# Reading a nanobody against the SelB C-terminal domain, one variant at a time

How does the starting nanobody sit on its target? The target is the SelB C-terminal domain-containing protein from Bacteria, part of the factor that delivers selenocysteine to the ribosome. Both chains are numbered sequentially as shown.

Target sequence: FKKGIDFEKLQEKNNNQMYEFLKKQGIKPEAPYNLYDFLELDRKSGDNILKKLTQKGLVVRLSHNLFIEKQALEKLMQECLNLLKNQSLDVQSMKEYFNLSRKYAIAYLEYLDKFPQVSKEAEKRFLTSI

Starting binder sequence: QVQLQESGGGLVQAGGSLRLSCAASEHIRGIDAMGWFRQAPGKEREFVAAIFWDTGFTYYADSVKGRFTISRDNAKRTQYLQMSSLKPEDTAVYYCAAVAGVLGSRRPSPPDYWGQGTQVTVSS

Modelled complex:
């Protein structure tokens, strides 16, 4: 039986495992190093998988060490936009409402800042009044 | 010279459809999101729809949900607003808008770029 075998099939399995793990984690995804340890992947293999998932649009990179499954991010952003109809958002309210650490709260607020209907004054976010 | 160029406005009967387009000049660097606002005579400009440029994430004002669809073609640097089931209340000047990367949001009011507007008139 030949060595080195079905490398493509092993890669597909590893890609699916990482995607499903991130999807299950929702809005609190593990940092890459912890993902690789859990999935028993070396750094090069893990980095390549995250790159592929991001290129396919299945995962969004919010910061150097923060990769989130796309649909979890879209759902969170819609929830944030709905909250903004009746209140402002800042790091503290993001942490309390979504049970997040500061690192996640900052990353999600910075993504929210990119929406045309979102304004920022000081550290608070509002729906734009025009 | 023109940074955002709208097209596709016009006169349409209630129940009809129109498709608006907006092309962004290459002078605009680092598009984070694009969208549409509208202003009817005597009213404040209001948000209509937005699309996030890299992910395709969309959001709509409640008044247009289910009737309007925003999309984009990143290669053409163009966004589109497909308007269906149009009502006389949708009559307004529609403005293309963009949020672009370097400054992100401005105090207090992004977007960073605005088009000149295109008229949509829905007759009863």

In the binder's CDR1, Asp32 forms a salt bridge with target Lys114. In CDR2, Phe52 packs against target Tyr111, Lys114 and Phe115, Thr55 reaches Val60, Lys70 and Tyr111, Phe57 lies over Glu74, Met77, Gln78 and Phe115, and Tyr59 meets Leu81 and Asn82. In CDR3, Val99 and Pro111 rest on target Pro116, while Pro110 covers Val118 and Ser119. Framework residues add to the edge, among them Asp62, which pairs with target Lys85.

Structures and outcomes alike are computed: they express how good an interface is predicted to be, and no experiment stands behind them.

## T55D/P111F

What happens if CDR2 takes an aspartate at 55 and CDR3 a phenylalanine at 111? The variant scores far below the working design in the prediction. Thr55 had packed on target Val60, hydrogen-bonded to Lys70 through its backbone, and hydrogen-bonded to Tyr111; Pro111 had rested on Pro116. The model offers no trustworthy placement for the replacements. Perhaps a charged side chain suits Val60 poorly, but the pair can't be separated. The starting design remains the working design.

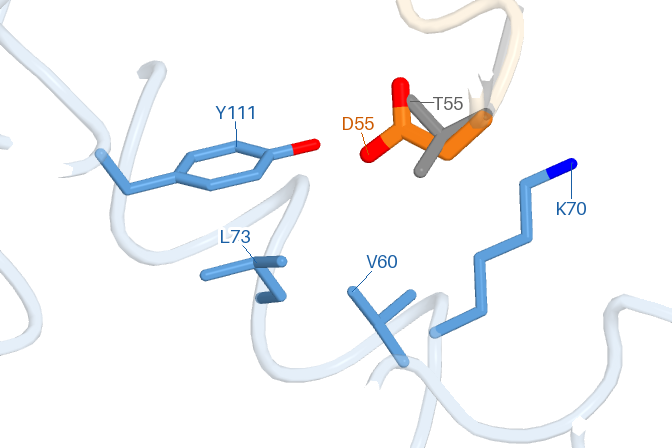
Close-up of T55D, laid onto the earlier design's pose, with the old side chain gray, the new one orange and target residues Val60, Lys70, Leu73 and Tyr111 blue. The close-ups each come from a single predicted structure, whose polar contacts are dashed; some don't hold up in repeat predictions, and the text doesn't count them.

## Y59R/P110V

Can arginine stand in for Tyr59 in CDR2 while valine replaces Pro110 in CDR3? This variant is expected to reduce affinity greatly. Tyr59 had packed on target Leu81 and hydrogen-bonded to Asn82, and Pro110 had covered Val118 and Ser119; the new contacts can't be read with confidence. One likely reason is that arginine adds positive charge to a region that already holds target Lys85. Neither mutation is kept.

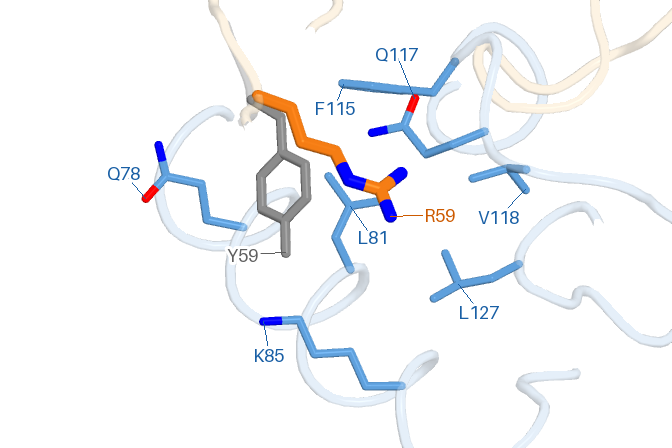
Close-up of Y59R, laid onto the earlier design's pose, with target residues including Gln78, Leu81, Lys85 and Phe115.

## S109A/P111A

What if two neighbouring CDR3 side chains, at 109 and 111, are both cut back to alanine? The prediction hardly moves: the variant scores about level with the working design. Ser109 only grazed target Ser119, and Ala109 does the same. Ala111 keeps just a light touch on Pro116, where Pro111 had packed. Pro110 gains Thr128, while the framework's Arg45 and Trp114 lose Ile130. These small gains and losses may simply offset one another. The working design is unchanged.

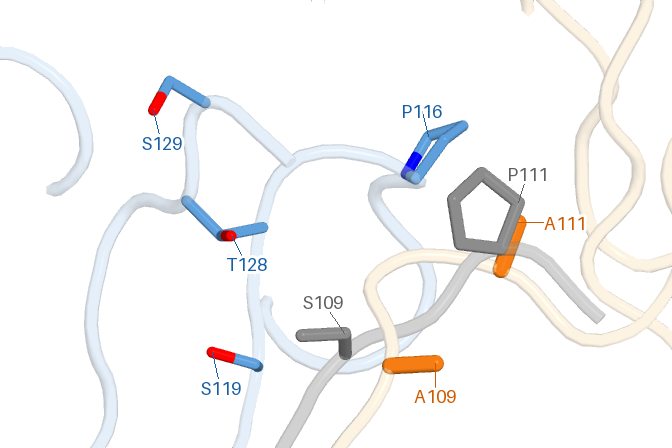
Close-up of S109A/P111A with target residues Pro116, Ser119, Thr128 and Ser129.

## P110L/P111L

Would two leucines serve better than the two prolines in CDR3? The modelled interaction gets much weaker. Pro110 had packed on target Val118 and Ser119, and Pro111 on Pro116, but the leucines have no dependable modelled position. Leucine is greasy enough for these neighbours, so its extra bulk is the likelier problem. Both prolines stay.

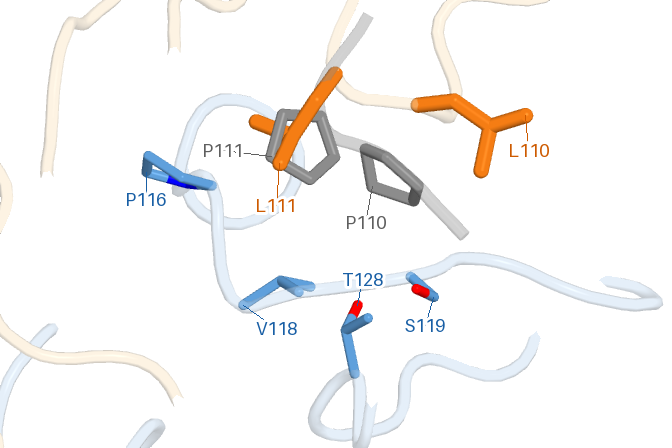
Close-up of P110L/P111L with target residues Pro116, Val118, Ser119 and Thr128.

## A33Q/S109Y

How much room is there for a glutamine at 33 in CDR1 and a tyrosine at 109 in CDR3? The variant comes out behind in the prediction, by a clear margin. Ala33 had sat against target Pro116, and Ser109 had made only slight contact with Ser119. Where the larger side chains go is uncertain. Glutamine is both longer and more polar than alanine, which may fit badly against a proline, though tyrosine could share the blame. Neither is carried forward.

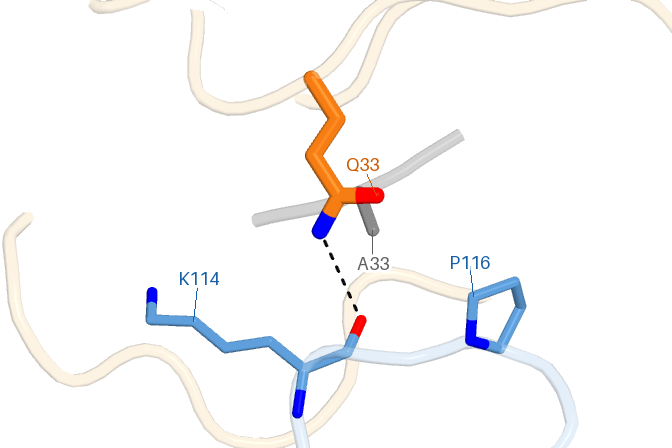
Close-up of A33Q with target residues Lys114 and Pro116.

## F52I/Y59R

What if CDR2 trades Phe52 for isoleucine and Tyr59 for arginine together? The variant scores far below the working design. Phe52 had packed on target Tyr111, Lys114 and Phe115, and Tyr59 had held Leu81 and Asn82. No reliable new arrangement emerges. Losing the tyrosine for a positive charge near Lys85 may again matter, but this pair doesn't show what isoleucine does alone. The working design stands.

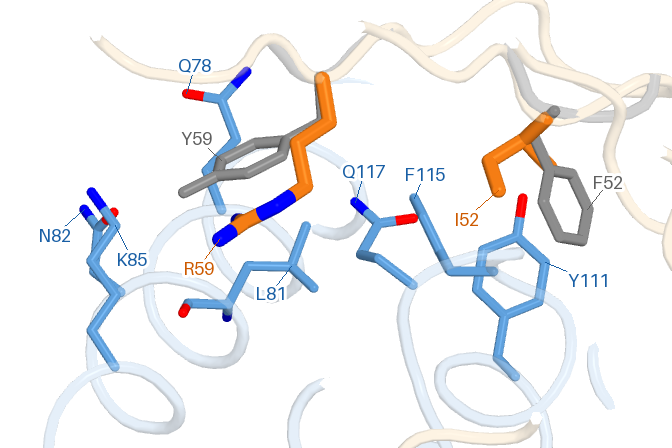
Close-up of F52I/Y59R, laid onto the earlier design's pose, with target residues including Leu81, Asn82, Lys85, Tyr111 and Phe115.

## D54K/Y59R

And if CDR2 takes two positive side chains, lysine at 54 and arginine at 59? A large drop in affinity is expected. Asp54 had made only passing contact with target Tyr111, whereas Tyr59 had packed on Leu81 and hydrogen-bonded to Asn82. The modelled pose is too uncertain to show what replaces them. Both mutations add positive charge opposite a surface that carries Lys85 and Lys114, so repulsion is a fair inference. Asp54 and Tyr59 remain.

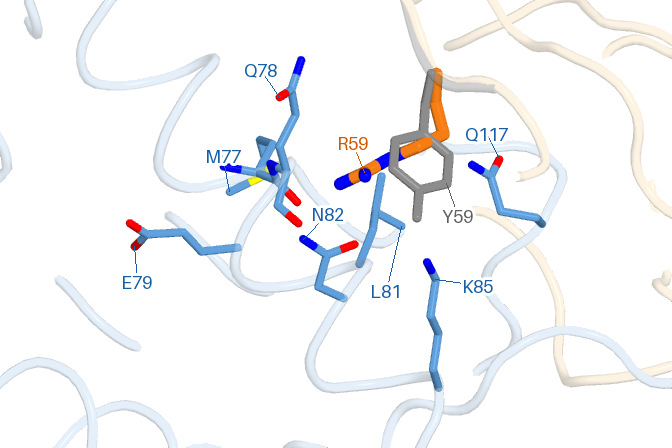
Close-up of Y59R, laid onto the earlier design's pose, with target residues including Met77, Gln78, Leu81, Asn82 and Lys85.

## S109W/P110L

Could CDR3 gain by filling space, with tryptophan at 109 and leucine at 110? The prediction puts this variant far behind. Ser109 had barely reached target Ser119, while Pro110 had packed on Val118 and Ser119. The new side chains can't be placed with confidence. Crowding is the simplest explanation, since both are larger than what they replace. The working design keeps its serine and proline.

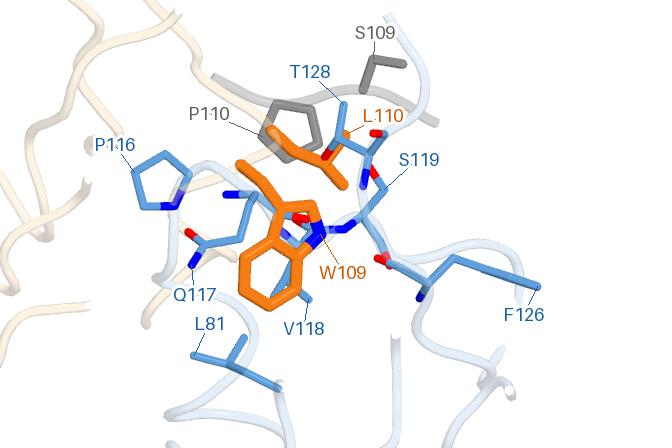
Close-up of S109W/P110L, laid onto the earlier design's pose, with target residues including Pro116, Val118, Ser119 and Thr128.

## F57K/R107N

What does a lysine do at 57 in CDR2, with asparagine at 107 in CDR3? It is expected to reduce affinity by a large margin. Phe57 had covered target Glu74, Met77, Gln78 and Phe115; Arg107 had only brushed Lys120. The model gives no firm picture of the new contacts. Lysine might have been drawn to Glu74, but it gives up an aromatic ring beside Met77 and Phe115, which may cost more. Neither mutation is adopted.

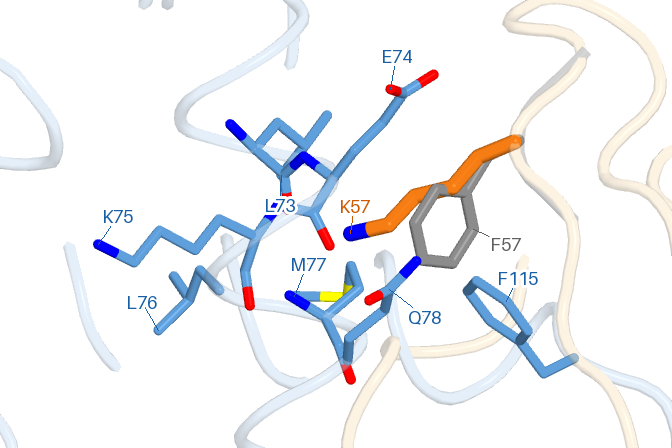
Close-up of F57K, laid onto the earlier design's pose, with target residues including Leu73, Glu74, Met77, Gln78 and Phe115.

## Y59L/P111G

If arginine is charged, does an uncharged leucine fare better at 59, here with glycine at 111? No: this variant also scores far below the working design. Tyr59 had both packed on target Leu81 and hydrogen-bonded to Asn82, and Pro111 had packed on Pro116. The replacement contacts are unclear. Leucine could still meet Leu81, but it can't hydrogen-bond to Asn82 through its side chain, a plausible part of the loss. Tyr59 and Pro111 stay.

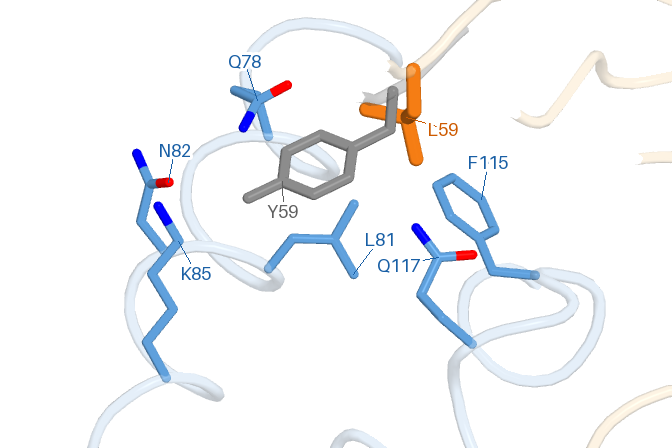
Close-up of Y59L with target residues including Gln78, Leu81, Asn82, Lys85 and Phe115.

## P110K/P111L

Can a lysine at 110 earn its place in CDR3, next to leucine at 111? The modelled interaction gets weaker, clearly so. Yet Lys110 looks busy: its side chain hydrogen-bonds to the backbone of target Asp113, Phe115 and Val118, and it packs on Asp113. Meanwhile Leu111 finds no lasting partner in place of Pro116, and Thr55 loses its hydrogen bond to Tyr111. The new bonds seemingly don't repay those losses. The prolines are retained.

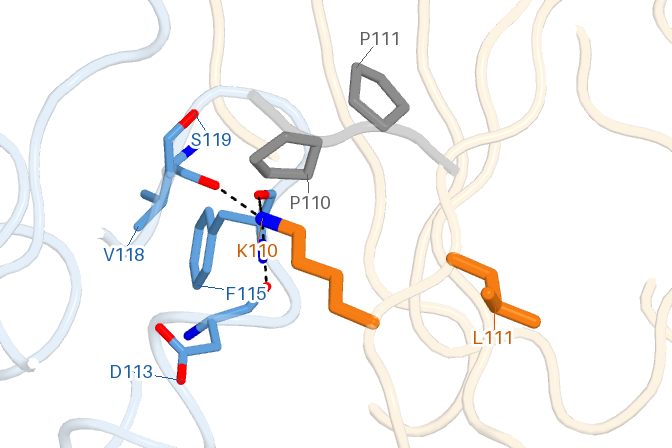
Close-up of P110K/P111L, with the old binder laid onto the new pose and target residues Asp113, Phe115, Val118 and Ser119.

## F52V/P108T

What follows from a smaller side chain at 52 in CDR2 and a threonine at 108 in CDR3? The variant scores far above the working design. Val52 keeps target Tyr111 and Phe115 but gives up Phe52's contact with Lys114. Thr108 packs on Lys120, which Pro108 had only skimmed along with Ser119. Elsewhere, Asp54 hydrogen-bonds to Tyr111 and Phe57 now packs on it, while Ala33 loses Pro116 and Val99 loses Lys114. A slimmer residue at 52 may let CDR2 settle closer to Tyr111, though the credit is shared. Both mutations enter the working design.

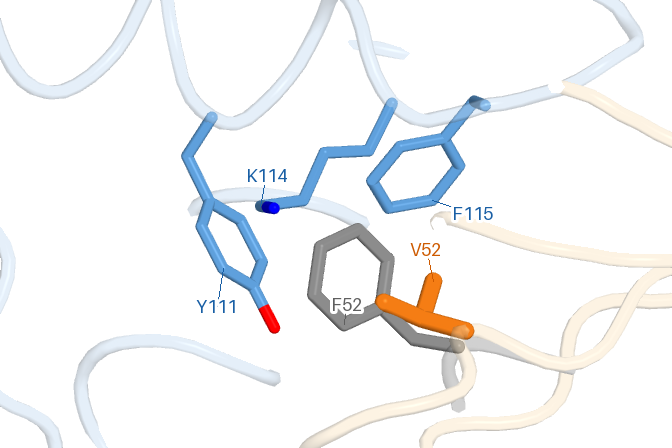
Close-up of F52V with target residues Tyr111, Lys114 and Phe115.

## F57S/S109N

Does CDR2 need its large ring at 57, or will serine do, with asparagine at 109 in CDR3? The prediction comes out ahead, by a clear step. Phe57 had been packing on target Lys70, Leu73, Glu74 and Tyr111; Ser57 keeps only Glu74, adding a hydrogen bond to it. Asn109 lightly touches Ser119, Thr128 and Ser129. Asp54 exchanges its hydrogen bond to Tyr111 for a salt bridge with Lys114, and Tyr59 loses Gln78. The polar match with Glu74 may help, but the pair isn't separated. Both mutations are carried forward.

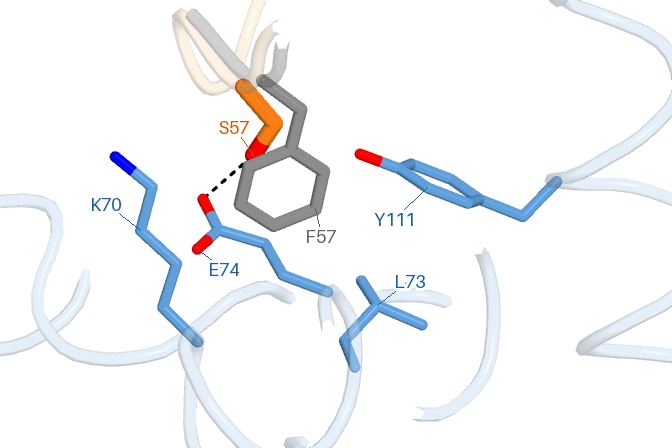
Close-up of F57S with target residues Lys70, Leu73, Glu74 and Tyr111.

## R106G/P110A

What if CDR3 is pared down, to glycine at 106 and alanine at 110? The variant is level with the working design, near enough. Arg106 had no lasting target contact, and Gly106 has none either. Pro110 had packed on target Ser119; Ala110 instead hydrogen-bonds through its backbone to Ser119 and Thr128. Asp54 loses its salt bridge with Lys114, which may cancel that gain. Neither mutation is kept.

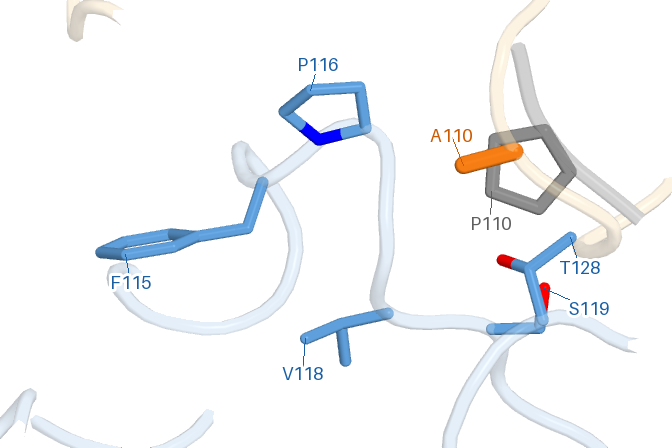
Close-up of P110A with target residues Phe115, Pro116, Val118, Ser119 and Thr128.

## S57I/P110G

Now Ser57 becomes isoleucine and Pro110 becomes glycine: is that a step up or down? Up, with a clear gain in expected affinity. Ile57 trades the hydrogen bond to target Glu74 for packing on Leu73, Glu74 and Tyr111. Gly110 hydrogen-bonds to Ser119 through its backbone, where Pro110 had packed. Phe37 gains Gln117, Thr58 gains a backbone hydrogen bond to Gln78, and Tyr59 exchanges Met77 for Gln78. Asp54 loses Lys114. Isoleucine's greasy surface plausibly suits Leu73, but glycine may contribute too. Both mutations join the working design.

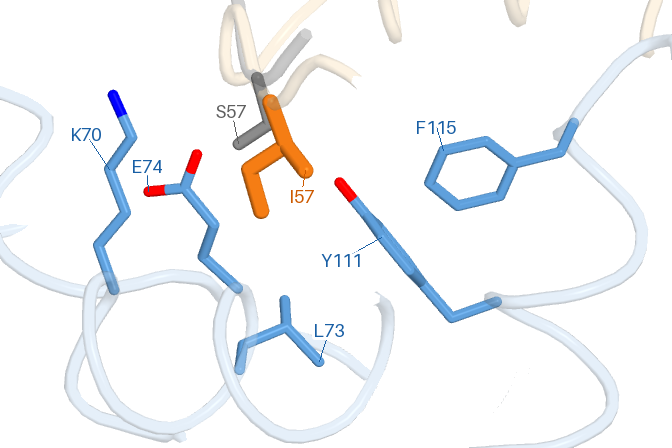
Close-up of S57I with target residues Lys70, Leu73, Glu74, Tyr111 and Phe115.

## V99W/G110Y

Is there space in CDR3 for tryptophan at 99 and tyrosine at 110? The variant falls far behind in the prediction. Val99 had packed on target Pro116, and Gly110 had hydrogen-bonded to Ser119 through its backbone. No credible pose shows either contact replaced. Two large aromatic side chains in place of small ones probably crowd the loop. The working design keeps Val99 and Gly110.

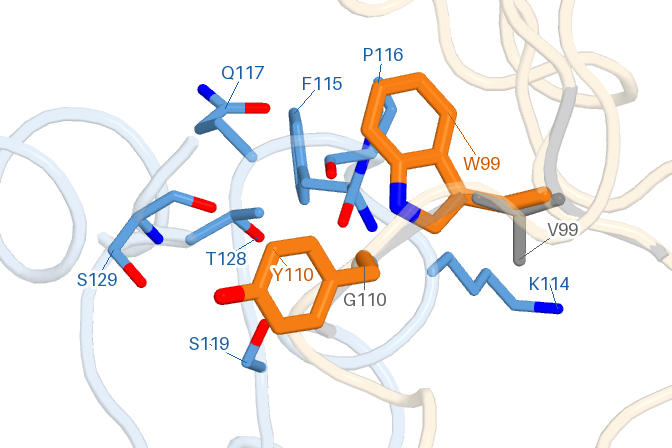
Close-up of V99W/G110Y, laid onto the earlier design's pose, with target residues including Lys114, Pro116, Ser119 and Thr128.

## The final design

Which design leads overall? It is the one that S57I/P110G produces, carrying F52V, F57I, P108T, S109N and P110G relative to the start. It is predicted to bind far better than the starting design, with a confidently modelled interface.

Final binder sequence: QVQLQESGGGLVQAGGSLRLSCAASEHIRGIDAMGWFRQAPGKEREFVAAIVWDTGITYYADSVKGRFTISRDNAKRTQYLQMSSLKPEDTAVYYCAAVAGVLGSRRTNGPDYWGQGTQVTVSS

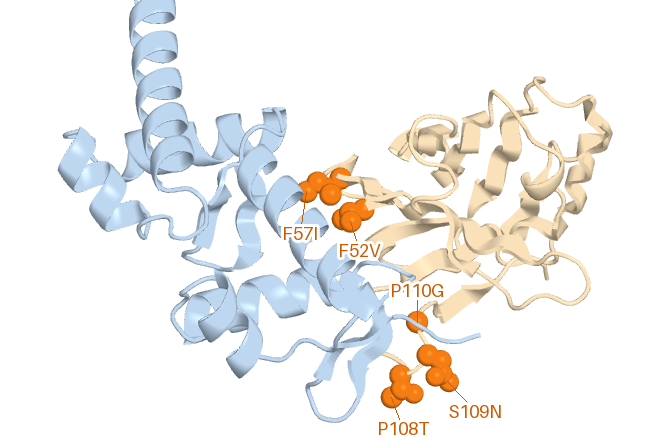
The whole final complex, with the target pale blue, the binder pale orange and the side chains that differ from the start shown as orange spheres.

## What this target wants from a binder

Where should a designer spend effort? The predictions favor a CDR2 that fits closely around target Tyr111. Valine at 52 and isoleucine at 57 appear in the best design. Position 57 also accepts serine, while lysine there accompanies a large loss.

Tyrosine at 59 looks worth keeping, for its packing on Leu81 and its hydrogen bond to Asn82. Arginine and leucine there always come with large losses, though always beside a second mutation. Thr55, with its contacts to Val60, Lys70 and Tyr111, also looks best left alone, on the evidence of a single paired variant.

In CDR3, the predictions favor compact residues. At 110, glycine accompanies a gain and alanine no real change, while valine, leucine, lysine and tyrosine all accompany losses. At 111, alanine is tolerated in one pair, but proline stays in the best design. At 109, asparagine fits and alanine is neutral, while tyrosine and tryptophan arrive with losses. Small residues at 33 and 99, near Pro116, also seem safer than large ones.

What about charge? Asp32 and Asp62 pair with Lys114 and Lys85 in the best design, so acidic residues suit those spots, and added positive charge nearby is best avoided. Asp54's salt bridge with Lys114 seems optional, since the best design does without it. Because every variant changes two positions, these remain leanings to test rather than settled rules.